A binder for this site on the peptidylprolyl isomerase of a candidate division KSB1 bacterium must reconcile different kinds of chemistry. Aromatic rings and methionines offer nonpolar surface, while charged side chains and exposed loop backbone need polar partners to replace any water they lose.

Target sequence: MKPEADHIEVQHILIGFYGSLPGQSLNRPQSEAEALAKQVFEQAQQGADFDALVRQYSNDAYPGRYKLANAGVATTEGEYDRRMMVTGFGDVAFQLEVGEIGMAAYDPEKSKYGWHIIKRLQ

Starting antibody Fv: VH: DVQLVESGGGLVQPGGSRKLSCAASGFTFSDSQMHWVRQAPEKGLEWVAYINRDGSKKYYADTVKGRFTISRDNPKNTLFLQMTSLRSEDTAMYYCARGRSPGVGYSGFMDVWGAGTTVTVSS VL: DIQLTQSPASLAVSLGQRVTISCRASESVDFFGQNFLQWYQQKPGQPPKLLIYAADFLESGVPARFSGSGSGTDFSLNIHPVEEDDIAMYFCQQNLEIPLTFGGGTKLEIK

Folding the sequences together gives this model.
Amino acid sequence: MKPEADHIEVQHILIGFYGSLPGQSLNRPQSEAEALAKQVFEQAQQGADFDALVRQYSNDAYPGRYKLANAGVATTEGEYDRRMMVTGFGDVAFQLEVGEIGMAAYDPEKSKYGWHIIKRLQ
Amino acid sequence: DVQLVESGGGLVQPGGSRKLSCAASGFTFSDSQMHWVRQAPEKGLEWVAYINRDGSKKYYADTVKGRFTISRDNPKNTLFLQMTSLRSEDTAMYYCARGRSPGVGYSGFMDVWGAGTTVTVSS
Amino acid sequence: DIQLTQSPASLAVSLGQRVTISCRASESVDFFGQNFLQWYQQKPGQPPKLLIYAADFLESGVPARFSGSGSGTDFSLNIHPVEEDDIAMYFCQQNLEIPLTFGGGTKLEIK
């Protein structure tokens, strides 16, 4: 088990589906979102320009970059508490090495918005 | 230091027009969603308008829809509110505010506010 | 539209006491366990200042004597111990749906 940093910065691609995001009308069914997320994750792991993938695919607002403070760590300006993100997001993000890419798969309890493809920037 | 400074308020007659400006500094303006919020004298806060980082999405309160236009000039770090067909109920302090969204959706919450500029609509 | 009802409209308390301000939403502001509700403080002659976001997350630089709680439709802002610097209006605000809406405000005074 890798010790977690107190502060990280990440960028992510959110792949949502019909009904998964507040304020958005997405037409793709859940099965298509899963297939798309796996395709985009493979492209990212093969070295595709991650920022370009965010622009092309993410259902979150560009650039999708977040400074996070770990649970119990005081936030600084511009940071979010890790617990503000869905549990699955934090569990992946805080286990990444800098430059590493991981995925928080959709889970109705732990990652309710869909798939998050996450790159640790710092 | 993050700072928002509103200007362009003043006295205006009913049916008149006015354009408010909000000058931003201390942060990357082009990466931020922005809001206008107003507060009538001795009243609460009323959200007026939202604009996303590149201006491709704009939302308005029903009370101002069709009369007010939010816009931004990212190279100049400036947010605008064009007001037309002004009414006495538009009399308020107008605040610009920086939005912060925790990774979901278009609307956020206002983590930085300007000091405001007053618009008074009176005969 | 989601309406927010605050109570009480005003109150006066002694220094050092606990204050609880309520905000009730006409519809749930929960989306899959995250609450889209904020608290702002507005001191006399000043713009609003963010205190609490997402119901119970304290904004950076806000004293720990402020806390938020609640979920769904019922939310509270707690201040303990109350200090003179806390004389202000307090507003809740939801950002789940457009239009964004604020509560009517609660005026806190020190007696």

Binder residues are labelled VH or VL and numbered sequentially along each chain. All structures and changes in binding here are computed rather than measured.

## Step 1: VH Gly103Asp and VL Phe31Leu

Provided VH Gly103Asp and VL Phe31Leu are present, the binder's hold is predicted to loosen. Originally, the backbone of VH Gly103 in CDR-H3 hydrogen-bonds to target Tyr66, and VL Phe31 in CDR-L1 lies against target Ser20, Leu21, Pro22 and Tyr113. The variant cannot be placed reliably, so either the added charge or the lost ring could be responsible. Neither mutation is kept.

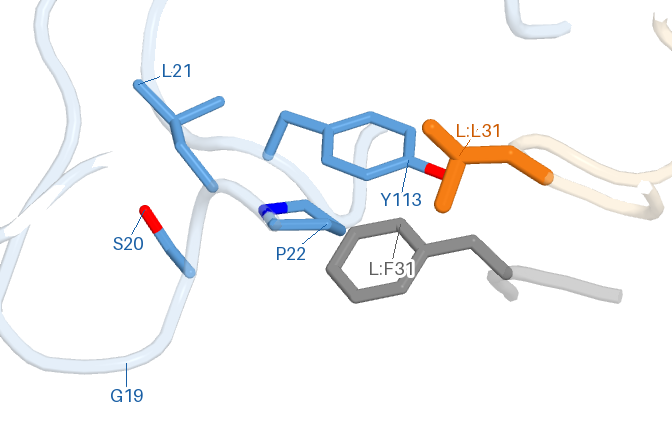
VL Phe31Leu, old side chain gray and new orange, with target Ser20, Leu21, Pro22 and Tyr113 in blue. Dashes in these pictures mark polar contacts in a single prediction; the text counts only contacts that most of the models share.

## Step 2: VH Gly103Lys and VL Ser60Tyr

In terms of predicted binding, VH Gly103Lys with VL Ser60Tyr is a setback from the starting design. VL Ser60 in CDR-L2 hydrogen-bonds to the target's Thr75 backbone and touches its Thr76. Both mutations add bulk, but with no trustworthy model of the complex, the cause stays open. Both are dropped.

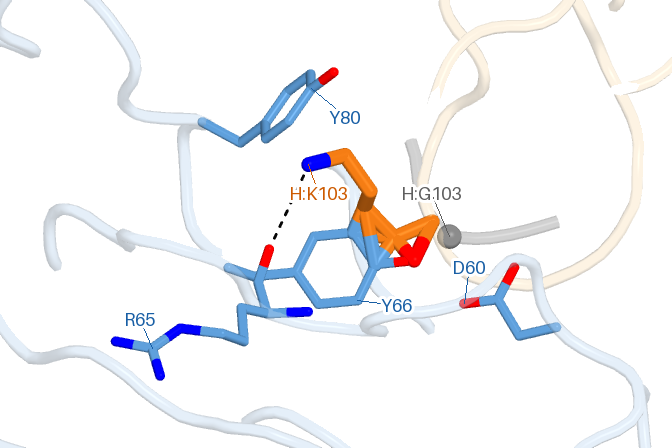
VH Gly103Lys with target Asp60, Arg65, Tyr66 and Tyr80.

## Step 3: VH Val104Ile

Consider VH Val104Ile. Relative to the starting design, computed affinity is essentially neither raised nor lowered. Either CDR-H3 side chain rests against target Pro22 and Tyr113, so the extra carbon appears tolerated but unrewarded. Valine stays.

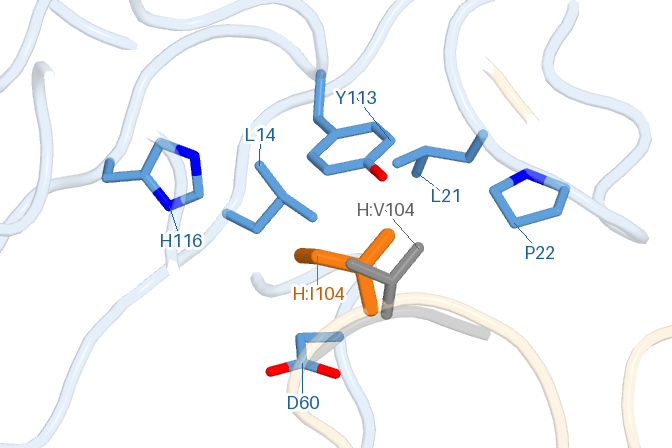
VH Val104Ile with target Leu21, Pro22 and Tyr113.

## Step 4: VH Pro102Met and Tyr106Ile

With VH Pro102Met and Tyr106Ile in place, predicted binding is far stronger than for the starting design. Methionine only grazes target Met84, against which proline was packed, and isoleucine trades tyrosine's marginal contact with target Gly23 for one with Gln24.

The gains appear nearby in CDR-H3: VH Arg100 hydrogen-bonds to the target's Glu79 backbone, and VH Ser101 both touches and hydrogen-bonds to target Tyr66. VL Phe32 and Ala54 lose interactions with target Lys112 and Met84, respectively. The loop may settle more favorably, though neither mutation can be credited alone. Both are carried forward.

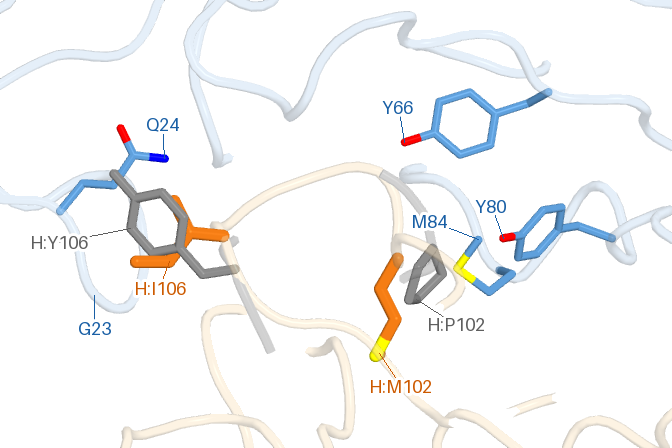
VH Pro102Met and Tyr106Ile with target Gly23, Gln24, Tyr66, Tyr80 and Met84.

## Step 5: VH Ser101Phe

Consider VH Ser101Phe, which is predicted to worsen binding greatly. Serine hydrogen-bonds to target Asp60 and Tyr66. Phenylalanine keeps the backbone bond to target Tyr80 but exchanges those polar links for contact with target Ala61, apparently a poor trade beside a carboxylate. Serine stays.

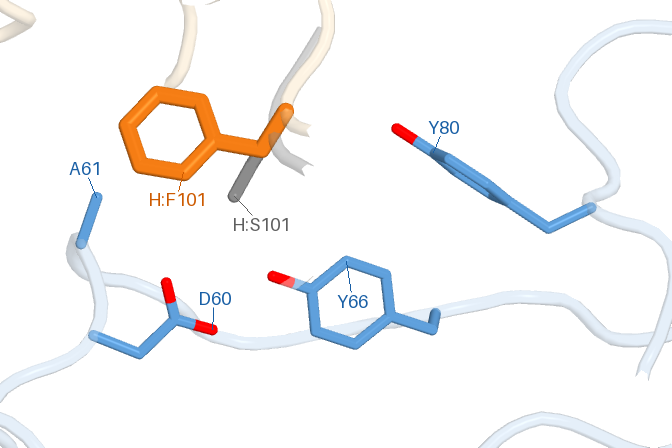
VH Ser101Phe with target Asp60, Ala61, Tyr66 and Tyr80.

## Step 6: VL Tyr53Ser

Swapping in VL Tyr53Ser is expected to leave a weaker binder. This framework tyrosine lies against target Tyr80 and Met84 and hydrogen-bonds to the target's Asp81 backbone. Serine retains a hydroxyl but seemingly lacks the reach, and merely brushes target Met84. Tyrosine is retained.

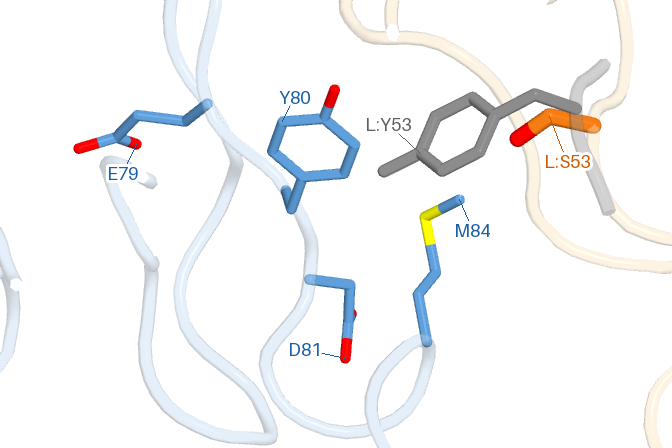
VL Tyr53Ser with target Tyr80, Asp81 and Met84.

## Step 7: VH Gly103Met

Provided VH Gly103Met is present, the modelled hold on the target tightens. The backbone bond to target Tyr66 survives, and the new side chain reaches target His12, Tyr66, Met85, Phe89 and His116. Flexible and uncharged, methionine probably fills a ring-lined pocket that glycine leaves empty. It joins the best design so far.

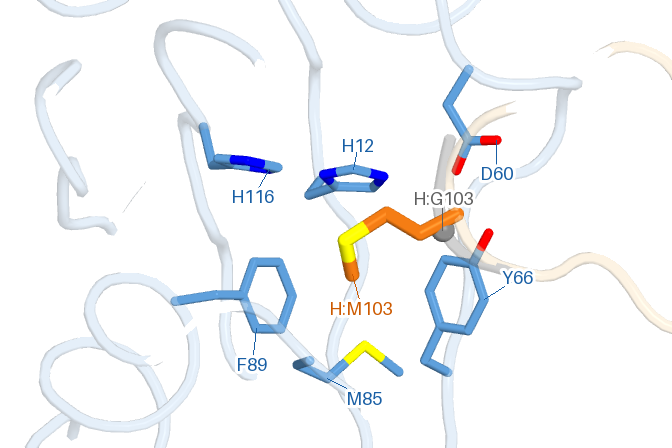
VH Gly103Met with target His12, Tyr66, Met85, Phe89 and His116.

## Step 8: VL Gly33Tyr

In terms of computed binding, VL Gly33Tyr falls far behind the best design so far. Either CDR-L1 residue only skims target Lys112, so local contacts do not explain the loss. Elsewhere, VH Ser101 loses its bond to target Asp60 and VL Phe32 leaves target Ser20. Glycine, which stays, may permit a loop shape that tyrosine disfavors.

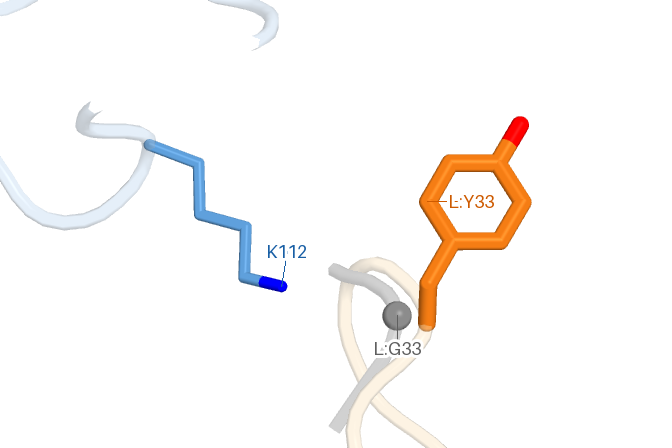
VL Gly33Tyr with target Lys112.

## Step 9: VH Ser101Asn

Consider VH Ser101Asn. Relative to the best design so far, predicted affinity is raised. Asparagine preserves the bonds to target Asp60 and Tyr80 but gives up serine's contacts with target Tyr66, while VH Asp111 comes near the like-charged target Glu77. These contacts do not explain the gain, although a compact polar residue seems to suit the position. The mutation is kept.

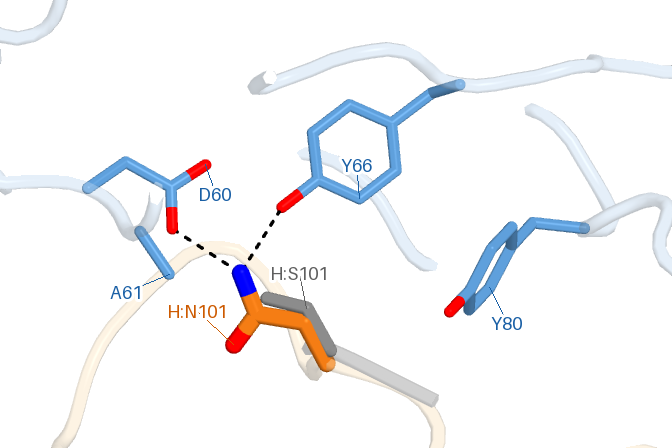
VH Ser101Asn with target Asp60, Ala61, Tyr66 and Tyr80.

## Step 10: VH Met103Phe

With VH Met103Phe in place, modelled binding is weaker than for the best design so far. Phenylalanine keeps methionine's partners and adds target Tyr113, so the contacts alone would suggest otherwise. Perhaps a rigid ring fits the pocket less comfortably than a flexible chain. Methionine stays.

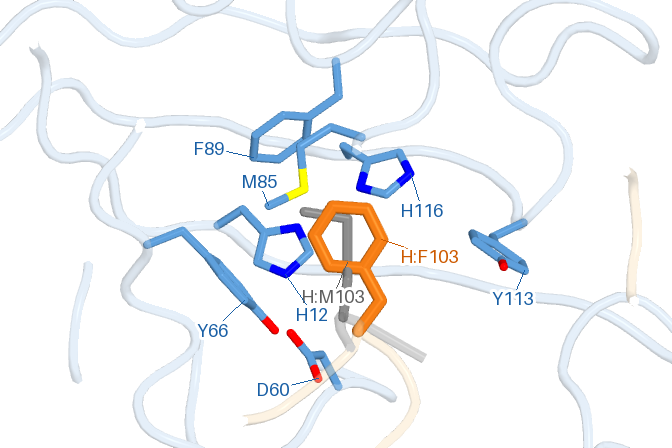
VH Met103Phe with target His12, Tyr66, Met85, Phe89, Tyr113 and His116.

## Step 11: VH Arg53Lys and VL Phe57Gln

Consider VH Arg53Lys and VL Phe57Gln, which together sharply worsen predicted binding. VH Arg53 in CDR-H2 touches target Tyr62 close to the like-charged target Arg55, while VL Phe57 in CDR-L2 covers target Asp81, Arg83 and Met84. Lysine keeps the charge and glutamine removes the ring, but their effects cannot be separated, and the variant's binding geometry is uncertain. Both are discarded.

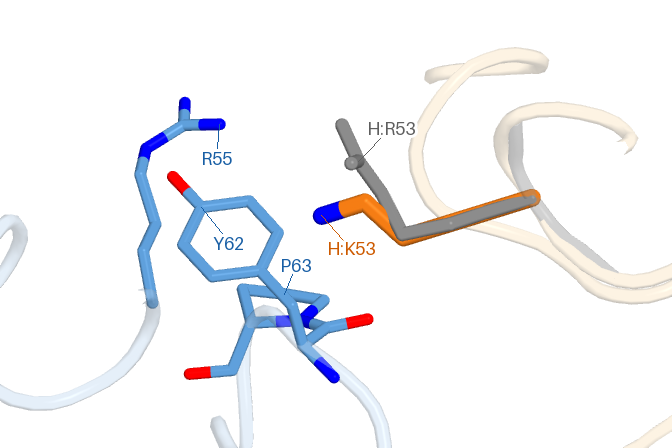
VH Arg53Lys, laid onto the earlier design's pose, with target Arg55, Tyr62 and Pro63.

## Step 12: VH Arg100Asn

Swapping in VH Arg100Asn is predicted to leave a much weaker binder. Arginine lies along target Gly78 and Tyr80 and bonds to the target's Glu79 backbone. Asparagine engages only target Tyr80, and the salt bridge from VH Arg98 to target Glu77 also disappears. New contacts elsewhere apparently cannot replace the long side chain's grip on this loop. Arginine stays.

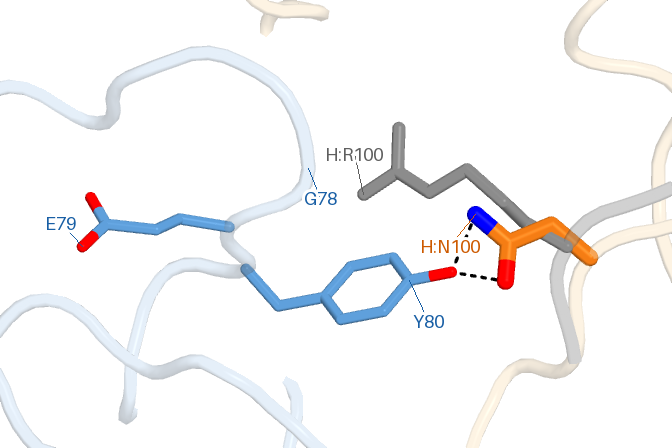
VH Arg100Asn with target Gly78, Glu79 and Tyr80.

## Step 13: VH Val104Arg

Provided VH Val104Arg is present, the binder's hold is expected to loosen greatly. Valine nestles against target Leu21, Pro22 and Tyr113, whereas arginine offers only a backbone hydrogen bond to target Gln24. The salt bridge to target Glu77 is again lost. Given that isoleucine is tolerated, this patch probably prefers compact nonpolar side chains. Valine is retained.

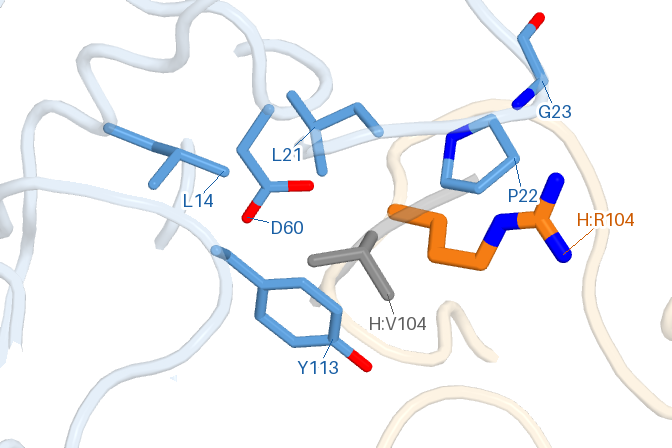
VH Val104Arg with target Leu21, Pro22 and Tyr113.

## Step 14: VL Phe36Ile

In terms of predicted binding, VL Phe36Ile is a large setback from the best design so far. This CDR-L1 phenylalanine scarcely reaches target Pro22, and isoleucine makes no lasting target contact. Yet VH Arg98 and Arg100 lose their interactions with target Glu77, Gly78 and Glu79, suggesting that the ring helps position CDR-H3. Phenylalanine stays.

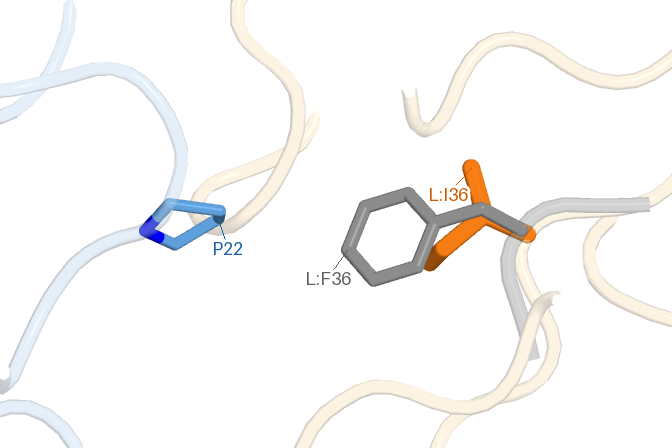
VL Phe36Ile with target Pro22.

## Step 15: VH Arg53Tyr

Consider VH Arg53Tyr. Relative to the best design so far, computed affinity is raised. Tyrosine maintains the contact with target Tyr62 and hydrogen-bonds to target Arg55, plausibly turning a repulsion between positive charges into an attraction. VH Asn101 also gains a bond to the target's Ala61 backbone. The mutation is kept.

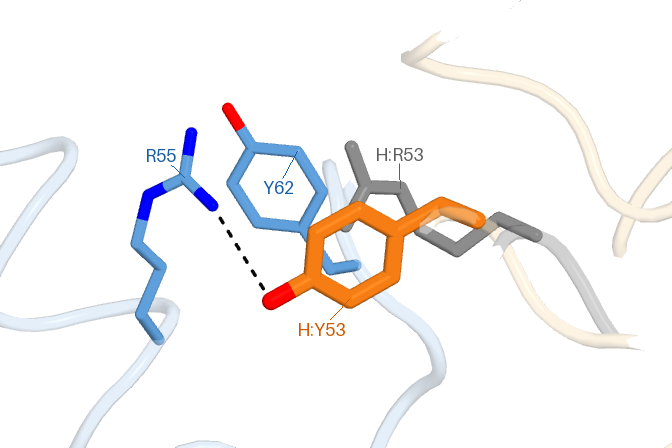
VH Arg53Tyr with target Arg55 and Tyr62.

## What the predictions favor

The best design overall carries VH Arg53Tyr, Ser101Asn, Pro102Met, Gly103Met and Tyr106Ile, with VL unchanged. Its interface is modelled with confidence, and it is predicted to bind far better than the starting design.

Final sequence: VH: DVQLVESGGGLVQPGGSRKLSCAASGFTFSDSQMHWVRQAPEKGLEWVAYINYDGSKKYYADTVKGRFTISRDNPKNTLFLQMTSLRSEDTAMYYCARGRNMMVGISGFMDVWGAGTTVTVSS VL: DIQLTQSPASLAVSLGQRVTISCRASESVDFFGQNFLQWYQQKPGQPPKLLIYAADFLESGVPARFSGSGSGTDFSLNIHPVEEDDIAMYFCQQNLEIPLTFGGGTKLEIK

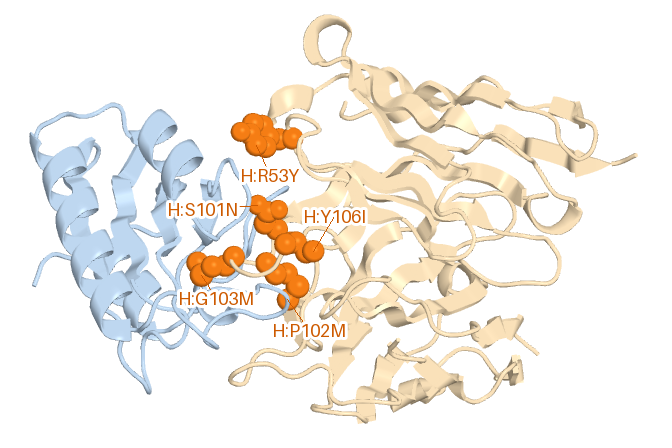
The final complex, with the target pale blue, the binder pale orange and the mutated side chains as orange spheres.

The predictions favor a CDR-H3 that matches each patch it crosses: a long arginine at VH 100 along target Gly78 to Tyr80, a compact polar asparagine at VH 101, a flexible methionine at VH 103 in the ring-lined pocket, and valine or isoleucine at VH 104 against target Pro22 and Tyr113. VH Met102 and Ile106 are supported only as a pair. Beside target Arg55, a neutral hydrogen-bonding tyrosine at VH 53 is preferred to arginine.

In VL, they favor keeping the aromatic Tyr53 against target Tyr80 and Met84, along with Gly33 and Phe36, which seem to matter indirectly. VL Phe31 and Phe57 also cover target surface, though each is changed only alongside another mutation. The predictions argue against phenylalanine at VH 101 or in place of VH Met103, a long charged side chain at VH 104, and shortening VH Arg100 or VL Tyr53.